# Tuning an antibody against a plasmid stabilization protein

The starting design was an antibody Fv directed at a plasmid stabilization protein from Methanomicrobiales. All structures here were modelled, and every effect on binding was judged from a computed interface score, not measured.

Target: MTYSIGFSKAGDRDISKLPADVTIRIIKALEKILDDPFVHIQKMKGDHAPPQYKIRVGEYRVILILDKSDNTLLVDGAGHRSTIYKRYGKG

Starting design: VH: EVQLVESGAEVKKPGASVKVSCKASGYTFLIADVHWVRQAPGQRLEWMGWILPALDETKYSQKFQDRVTITRDTSASTAYMELSSLRSEDTAIYYCARPLRMEIRLSGGGWRSTLAYWGQGTLVTVSS VL: QSALTQPASVSGSPGQSITISCTGTSSDVGNLLYVSWFQQHPGKAPKLMLYDFSKRPSGVSSRFSGSKSGNTASLTISGLQAEDEADYYCSSDTKNDEVVFGGGTKLTVL

The two are predicted to dock like this:
């Protein structure tokens, strides 16, 4: 099954706050997982609806939400590991 | 409010080059492809290529690959399309466009042609 | 030699429904992938009406619907209105990750 990776408004806002070099590293990581997104992403703990996933980029975390209706993993948040989970619970 | 604002109309002679700009606003420029599509008078839309600004990564249509160069200036949130060795049949409106989502290119499974946001178009006229 | 074939024109009366087809016709396209439909009025940029065969972006009337059967995608416009008179294009990807557009269909509302 083929998925695209997109950005929600919240994800776009979070990305805009990051240093450009971090943003570039995140984009590279996202591009790498497009062939097999589920090998490279980790489902977050808890029973979320819709399902939430994360990827690690150094000290940064990228939160993905699965939109099955649109075959899309949406970047809904990105930030330093010390702060990002305040919005998503433990993951 | 995503906006793509293109540079003004151009008149060129055969053999010259043209460079059209596309200034983006209302989203993070780095994270979404910018596509270029042209339309000759009374003709269909023709896809020319795209750029992913974060990585300076490009894909060109096989038809145009020898004459088109797509670039960007990340500090200006602007993409550019340059077409060289112009001929009269290159007279067309040139559009920049962005996908509905701020998507990273799909790998191996095809590409989504969901071009939702379009510039106003730039008329390029090639005549003697 | 568009890889996507559309009828050159279609027509209908106000209030009626019409359907515009888009058929993949070359090995480069293969099976249709992620078909989008665009409406273009004279002098205007194209407007995305449907994506992924049948999904409507925000702000597009539910009078516009889409479907896929085999290697043919269809755009159906119900309750035709004068403003629906325009050119309509489908698009899809090729196996080489290029974007291709159909030749376009001129819709006339009589």

Numbering runs sequentially along each chain, not by an antibody scheme. Heavy Ile104 in CDR-H3 paired its backbone with target strand residue Ile5 and packed against target Phe7, Ile27, Glu31 and Leu34. Heavy Ile31, Ala54 and Leu55 also met Ile27, on a target helix. At the edges, heavy Thr28 hydrogen-bonded to target Asp12, while heavy Arg101 and light Lys55 formed salt bridges with target Asp70.

## Design 1: Heavy Thr28 and Arg101

Mutating heavy Thr28 to His and Arg101 to Lys gave a far poorer predicted binder than the start. The complex could not be modelled reliably. Disturbing the bonds to target Asp12 or Asp70 may have been responsible.

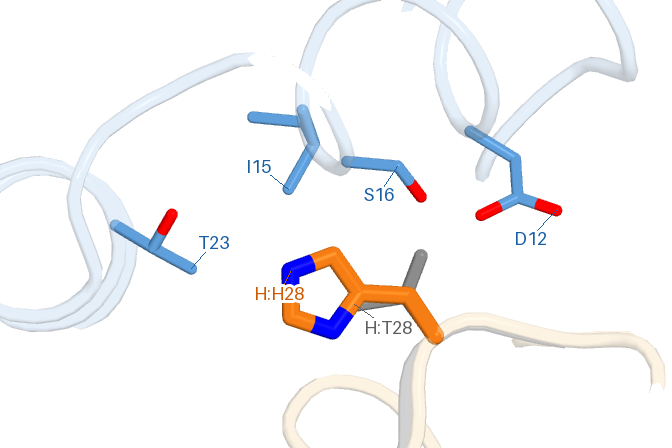
Heavy Thr28 to His near target Asp12, Ile15 and Ser16, with the old side chain gray, the new one orange and target residues blue. Here and below, any dashes link polar atoms that lie close in one sampled model; the discussion ignores those that don't recur across predictions.

## Design 2: Light Leu33

Light Leu33 to Lys was predicted to boost binding, and this design became the current lead. Neither side chain at this CDR-L1 position held a steady target contact. Heavy Ile104 gained packing on target Leu30, but the contacts offered no direct explanation.

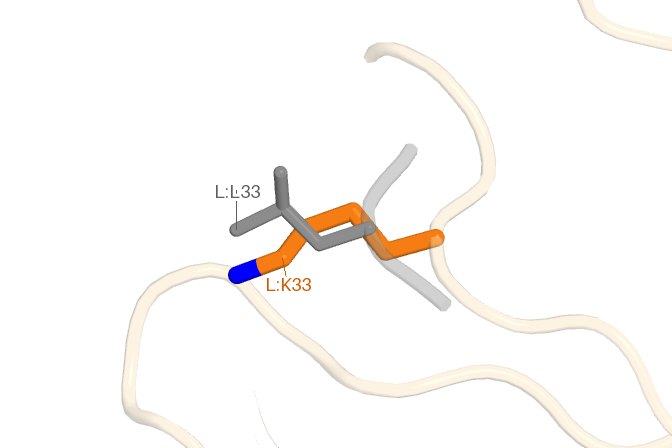
Light Leu33 to Lys, with no target residue close enough to draw.

## Design 3: Heavy Gly108 and light Tyr51

Heavy Gly108 to Gln with light Tyr51 to Asn was inferior to the current lead by the score. Position 108 merely grazed the target either way. Light Asn51 lost tyrosine's faint contact with target Asp70, and the light Lys55 salt bridge disappeared, though neither loss was clearly the cause.

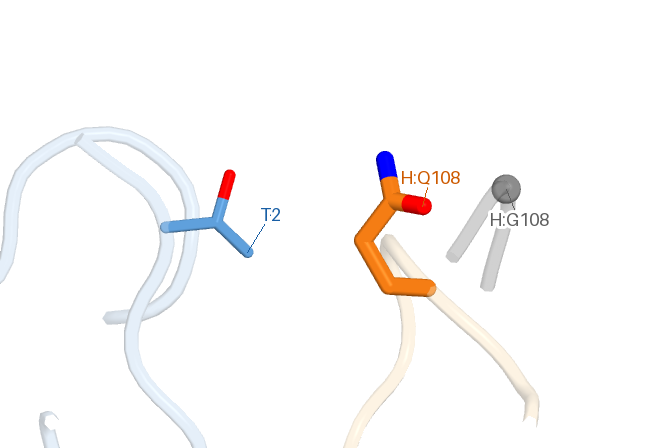
Heavy Gly108 to Gln near target Thr2, with the old binder laid onto the new pose.

## Design 4: Heavy Ile31 and Glu103

With heavy Ile31 to Thr and Glu103 to Arg, the antibody was predicted to bind more weakly. Isoleucine had touched target Phe7, Asp12, Ile15 and Ile27; the smaller, polar threonine kept only Phe7. Heavy Arg103 just brushed target Glu31, so lost hydrophobic packing seemed the likelier cause.

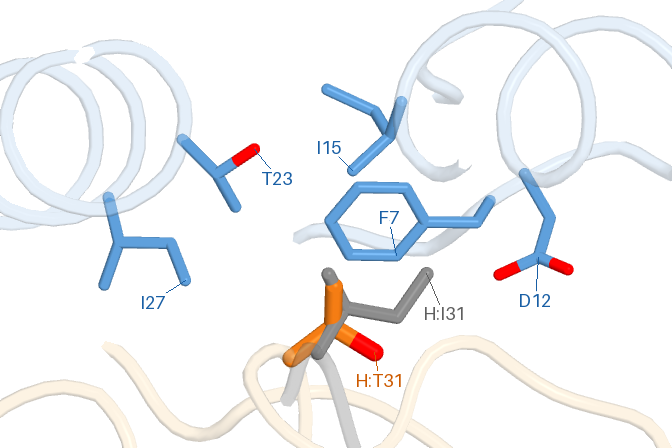
Heavy Ile31 to Thr among target Phe7, Asp12, Ile15 and Ile27.

## Design 5: Heavy Ala54 and Ser107

Heavy Ala54 to Trp plus Ser107 to Gly was predicted to diminish binding sharply. Tryptophan kept target Ile27 and reached Glu31, while glycine gave up only faint contacts. However, heavy Leu30 lost target Ala20 and Thr23, and heavy Leu55 lost Ile27, suggesting that the large ring displaced its neighbours.

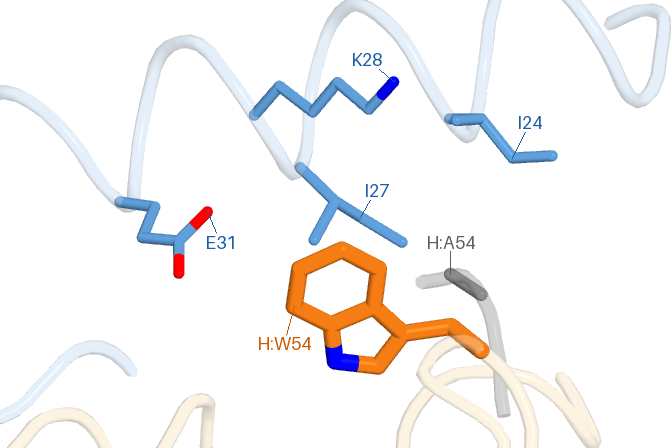
Heavy Ala54 to Trp beside target Ile27 and Glu31.

## Design 6: Heavy Ala54 and Leu55

Combining heavy Ala54 to Gln and Leu55 to Phe made a much poorer predicted binder. No dependable binding mode emerged. Both original CDR-H2 residues had rested on target Ile27, where there may have been little room for extra bulk.

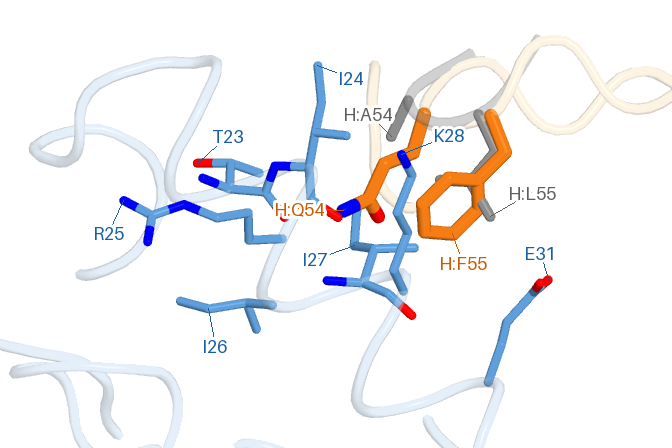
Heavy Ala54 to Gln and Leu55 to Phe, laid onto the earlier pose near target Ile24, Ile27, Lys28 and Glu31.

## Design 7: Heavy Ile31 and light Tyr51

Heavy Ile31 to Phe with light Tyr51 to His was far inferior by the score. The antibody's placement became uncertain. A rigid ring may not have fitted isoleucine's space between target Phe7 and Ile27, although the light mutation could also have contributed.

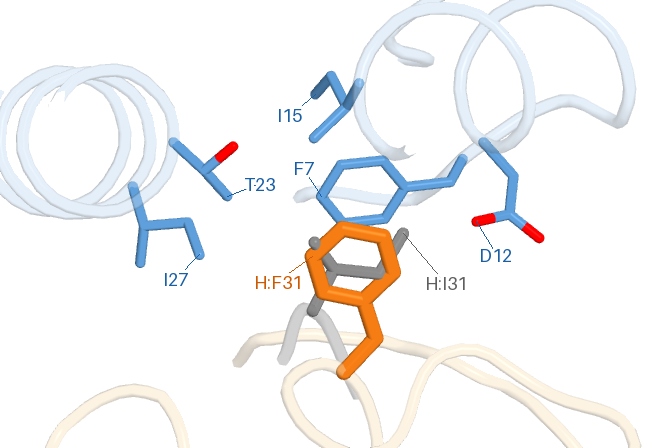
Heavy Ile31 to Phe near target Phe7, Ile15 and Ile27.

## Design 8: Heavy Leu106

Heavy Leu106 to Lys left predicted binding about the same and was not kept. Packing on target Ser4, Ile5 and Leu34 gave way to a salt bridge with Asp35, apparently an even trade.

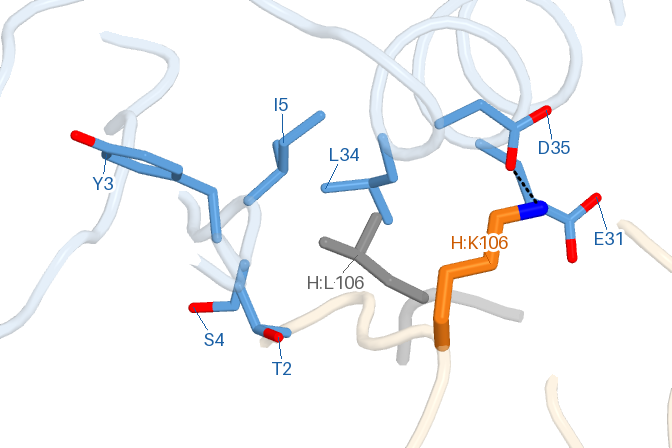
Heavy Leu106 to Lys near target Ser4, Ile5, Leu34 and Asp35.

## Design 9: Heavy Met102 and Glu103

Heavy Met102 to Pro and Glu103 to His made little difference to the score, so the current lead stayed. Proline preserved the packing and backbone hydrogen bond with target Phe7 but lost Asp12, while histidine settled against target Gly6. The light Lys55 salt bridge vanished without evident net cost.

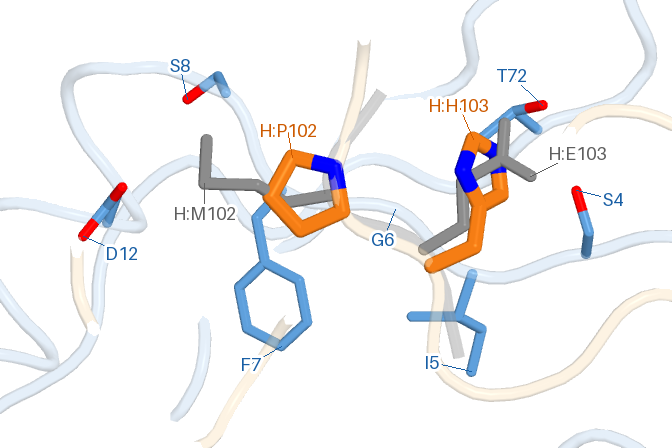
Heavy Met102 to Pro and Glu103 to His along target Gly6 and Phe7.

## Design 10: Heavy Ala54 and Arg112

Predicted binding was greatly diminished by heavy Ala54 to Met with Arg112 to Asn. The modelled arrangement was too uncertain to interpret. Methionine may have crowded target Ile27, or asparagine may have been too short to keep arginine's hydrogen bonds to target Thr72 and the Asp70 backbone.

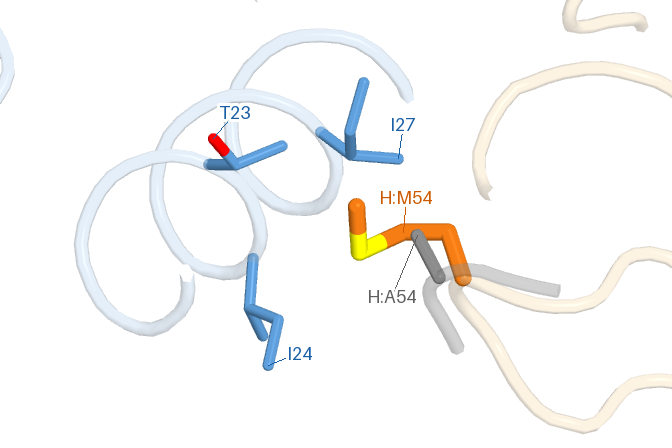
Heavy Ala54 to Met near target Thr23, Ile24 and Ile27.

## Design 11: Heavy Ala54 and Glu57

Heavy Ala54 to Val together with Glu57 to Lys yielded a poorer predicted binder. Valine added contact with target Ile24, and lysine removed a like-charge pairing with target Glu31 without forming a salt bridge. Yet the antibody shifted, losing heavy Ile104's packing on target Leu30 and the light Lys55 bridge. Even valine may have been too large here.

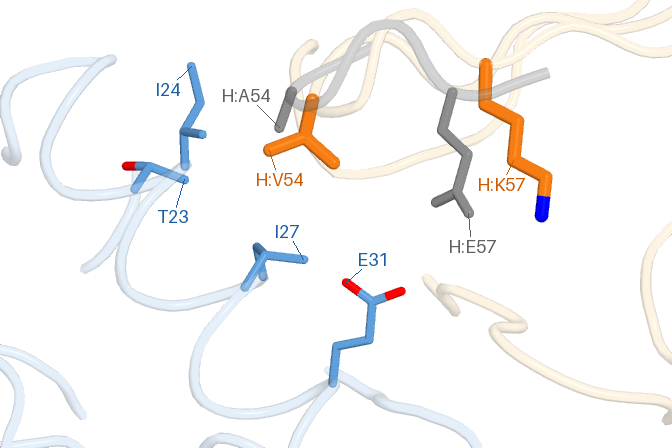
Heavy Ala54 to Val and Glu57 to Lys near target Ile24, Ile27 and Glu31.

## Design 12: Heavy Leu106 and Ser107

The variant with heavy Leu106 to Ile and Ser107 to Pro was predicted to bind more weakly. Isoleucine held target Leu34 but lost Ser4 and Ile5, and proline made no lasting contact. Packing was apparently surrendered with nothing in return.

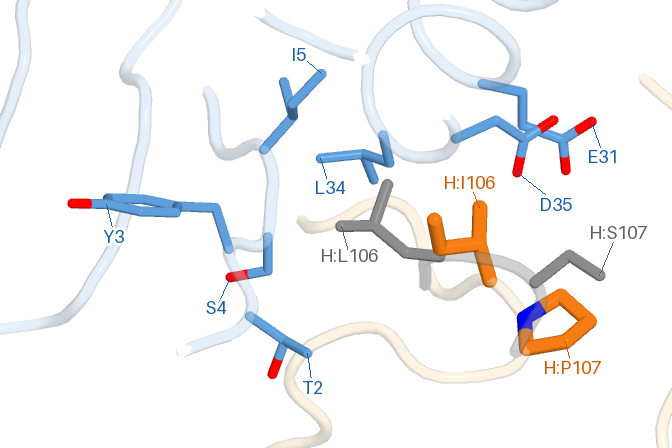
Heavy Leu106 to Ile and Ser107 to Pro near target Ser4, Ile5 and Leu34.

## Design 13: Heavy Tyr27 and Ser107

Heavy Tyr27 to Lys plus Ser107 to Ala was predicted to bind far more weakly. No trustworthy complex resulted. Both original residues had only skimmed the target, so contacts did not explain this; the tyrosine may have supported the shape of CDR-H1.

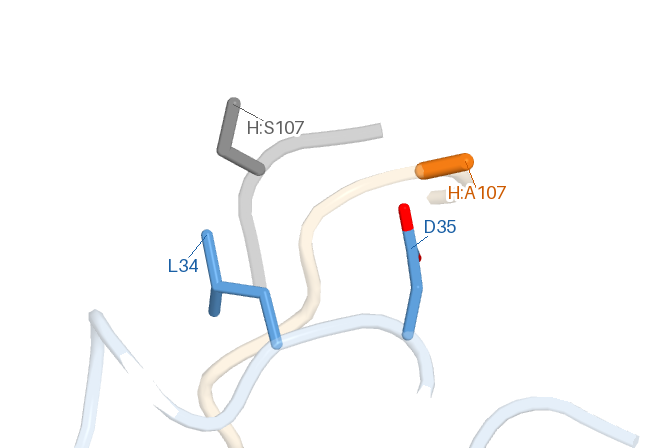
Heavy Ser107 to Ala, laid onto the earlier pose near target Leu34 and Asp35.

## Design 14: Heavy Leu30

Changing heavy Leu30 to Met had no clear effect on predicted binding, and leucine was retained. Methionine kept target Thr23 and exchanged Ala20 for Ile24, suggesting that either hydrophobic side chain suited this stretch of helix.

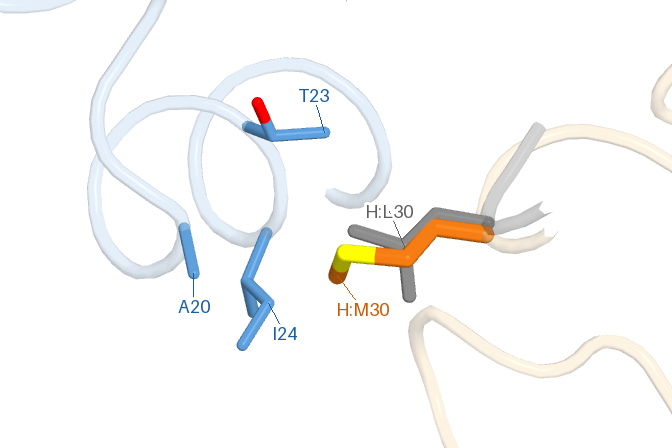
Heavy Leu30 to Met against target Ala20, Thr23 and Ile24.

## Design 15: Heavy Leu55

Heavy Leu55 to Arg was a far poorer predicted binder. Arginine formed a salt bridge with target Glu31 but abandoned Ile27 and Lys28, and heavy Leu30 and Ile104 also lost packing. This lone mutation suggested that covering the helix with a hydrophobic side chain mattered more than pairing charges.

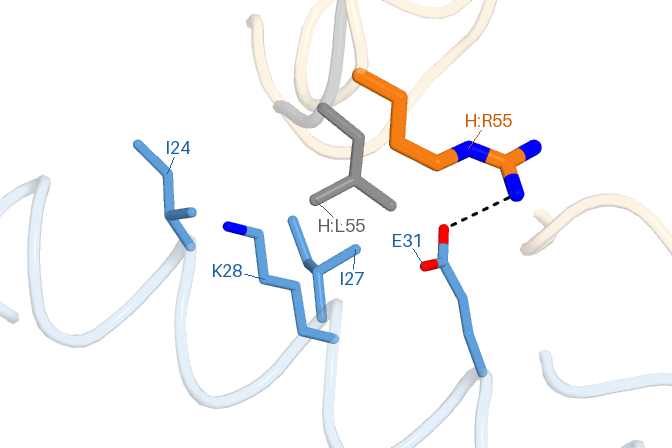
Heavy Leu55 to Arg beside target Ile27, Lys28 and Glu31.

## Design 16: Heavy Ala32 and Met102

With heavy Ala32 to Tyr and Met102 to Ala, the antibody was predicted to bind more tightly and became the current lead. Tyrosine hydrogen-bonded to target Asp12, which Ala32 had not reached. Heavy Ala102 still packed on target Phe7 but lost the backbone bond to it and left Asp12, perhaps making room for the ring. Heavy Thr28's backbone bond to Asp12 and the light Lys55 bridge also went. Neither mutation was tested alone.

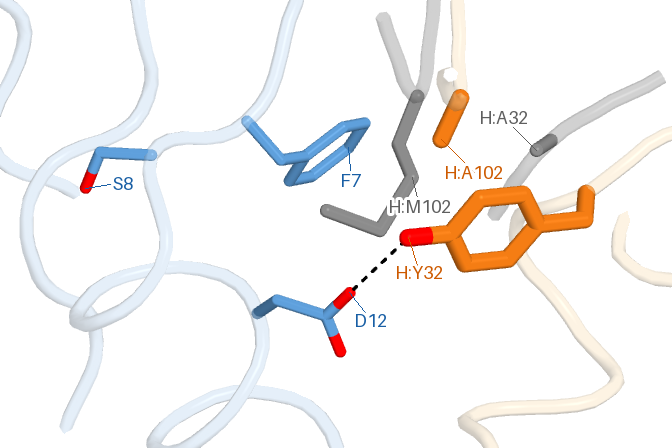
Heavy Ala32 to Tyr and Met102 to Ala near target Phe7, Ser8 and Asp12.

## Design 17: Heavy Leu106 and Ser107

Heavy Leu106 to Pro with Ser107 to Asn was superior by the score and took over as the current lead. Proline kept target Leu34 and swapped Asp35 for Thr2, while heavy Ile104 gained packing on target Ile5. Asparagine, like serine, made no steady contact. The pair may have steadied CDR-H3 against the strand.

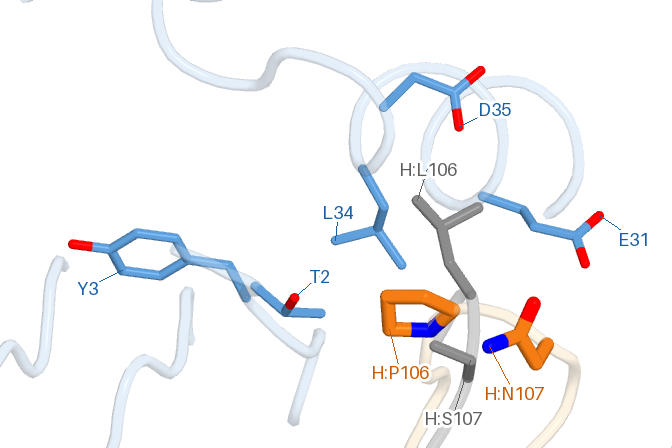
Heavy Leu106 to Pro and Ser107 to Asn near target Thr2, Leu34 and Asp35.

## Design 18: Heavy Leu55 and Ile104

Heavy Leu55 to Asp and Ile104 to Thr were together predicted to diminish binding severely. The antibody could no longer be placed with confidence. Both mutations put polar groups where hydrophobic side chains had covered target Ile27, and aspartate may also have repelled target Glu31.

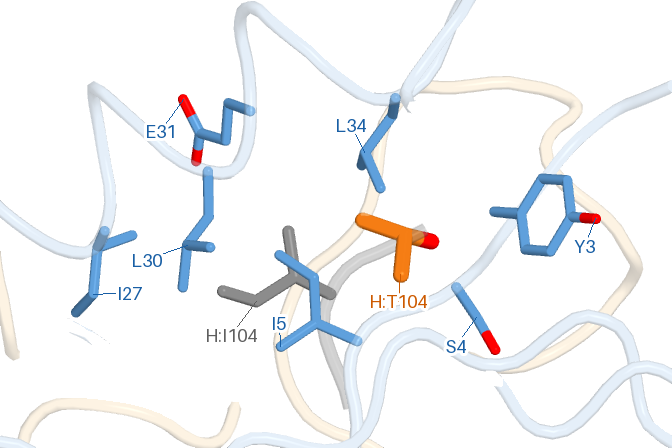
Heavy Ile104 to Thr among target Ile5, Ile27, Glu31 and Leu34.

## The final design and what the target wants

Design 17 was the best overall, a far better predicted binder than the start, with a confidently modelled interface. It carried light Leu33 to Lys and heavy Ala32 to Tyr, Met102 to Ala, Leu106 to Pro and Ser107 to Asn.

Final design: VH: EVQLVESGAEVKKPGASVKVSCKASGYTFLIYDVHWVRQAPGQRLEWMGWILPALDETKYSQKFQDRVTITRDTSASTAYMELSSLRSEDTAIYYCARPLRAEIRPNGGGWRSTLAYWGQGTLVTVSS VL: QSALTQPASVSGSPGQSITISCTGTSSDVGNLKYVSWFQQHPGKAPKLMLYDFSKRPSGVSSRFSGSKSGNTASLTISGLQAEDEADYYCSSDTKNDEVVFGGGTKLTVL

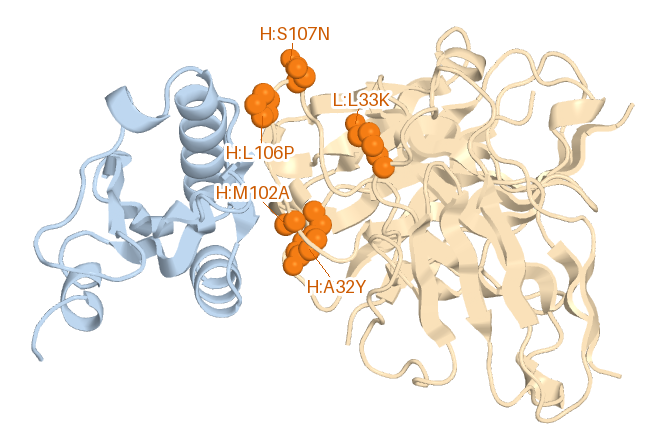
The whole final complex, with the target pale blue, the binder pale orange and side chains that differ from the start as orange spheres.

The predictions favored close hydrophobic coverage of target Phe7 and Ile27: isoleucine at heavy 31 and 104, leucine at heavy 55 and a small alanine at heavy 54, with Ile104's backbone paired to target Ile5. Around this core they favored hydrogen bonds to target Asp12 from heavy Thr28 and Tyr32, the latter alongside Ala102, and leucine or methionine at heavy 30. Heavy 106 was more permissive, and proline there did well with Asn107. The starting salt bridges to target Asp70 were absent from the final design.

The predictions argued against enlarging heavy 54 or putting polar or aromatic residues in the aliphatic core, though most of that evidence came from paired mutations. Above all, they disfavored trading heavy Leu55's packing on target Ile27 for a salt bridge.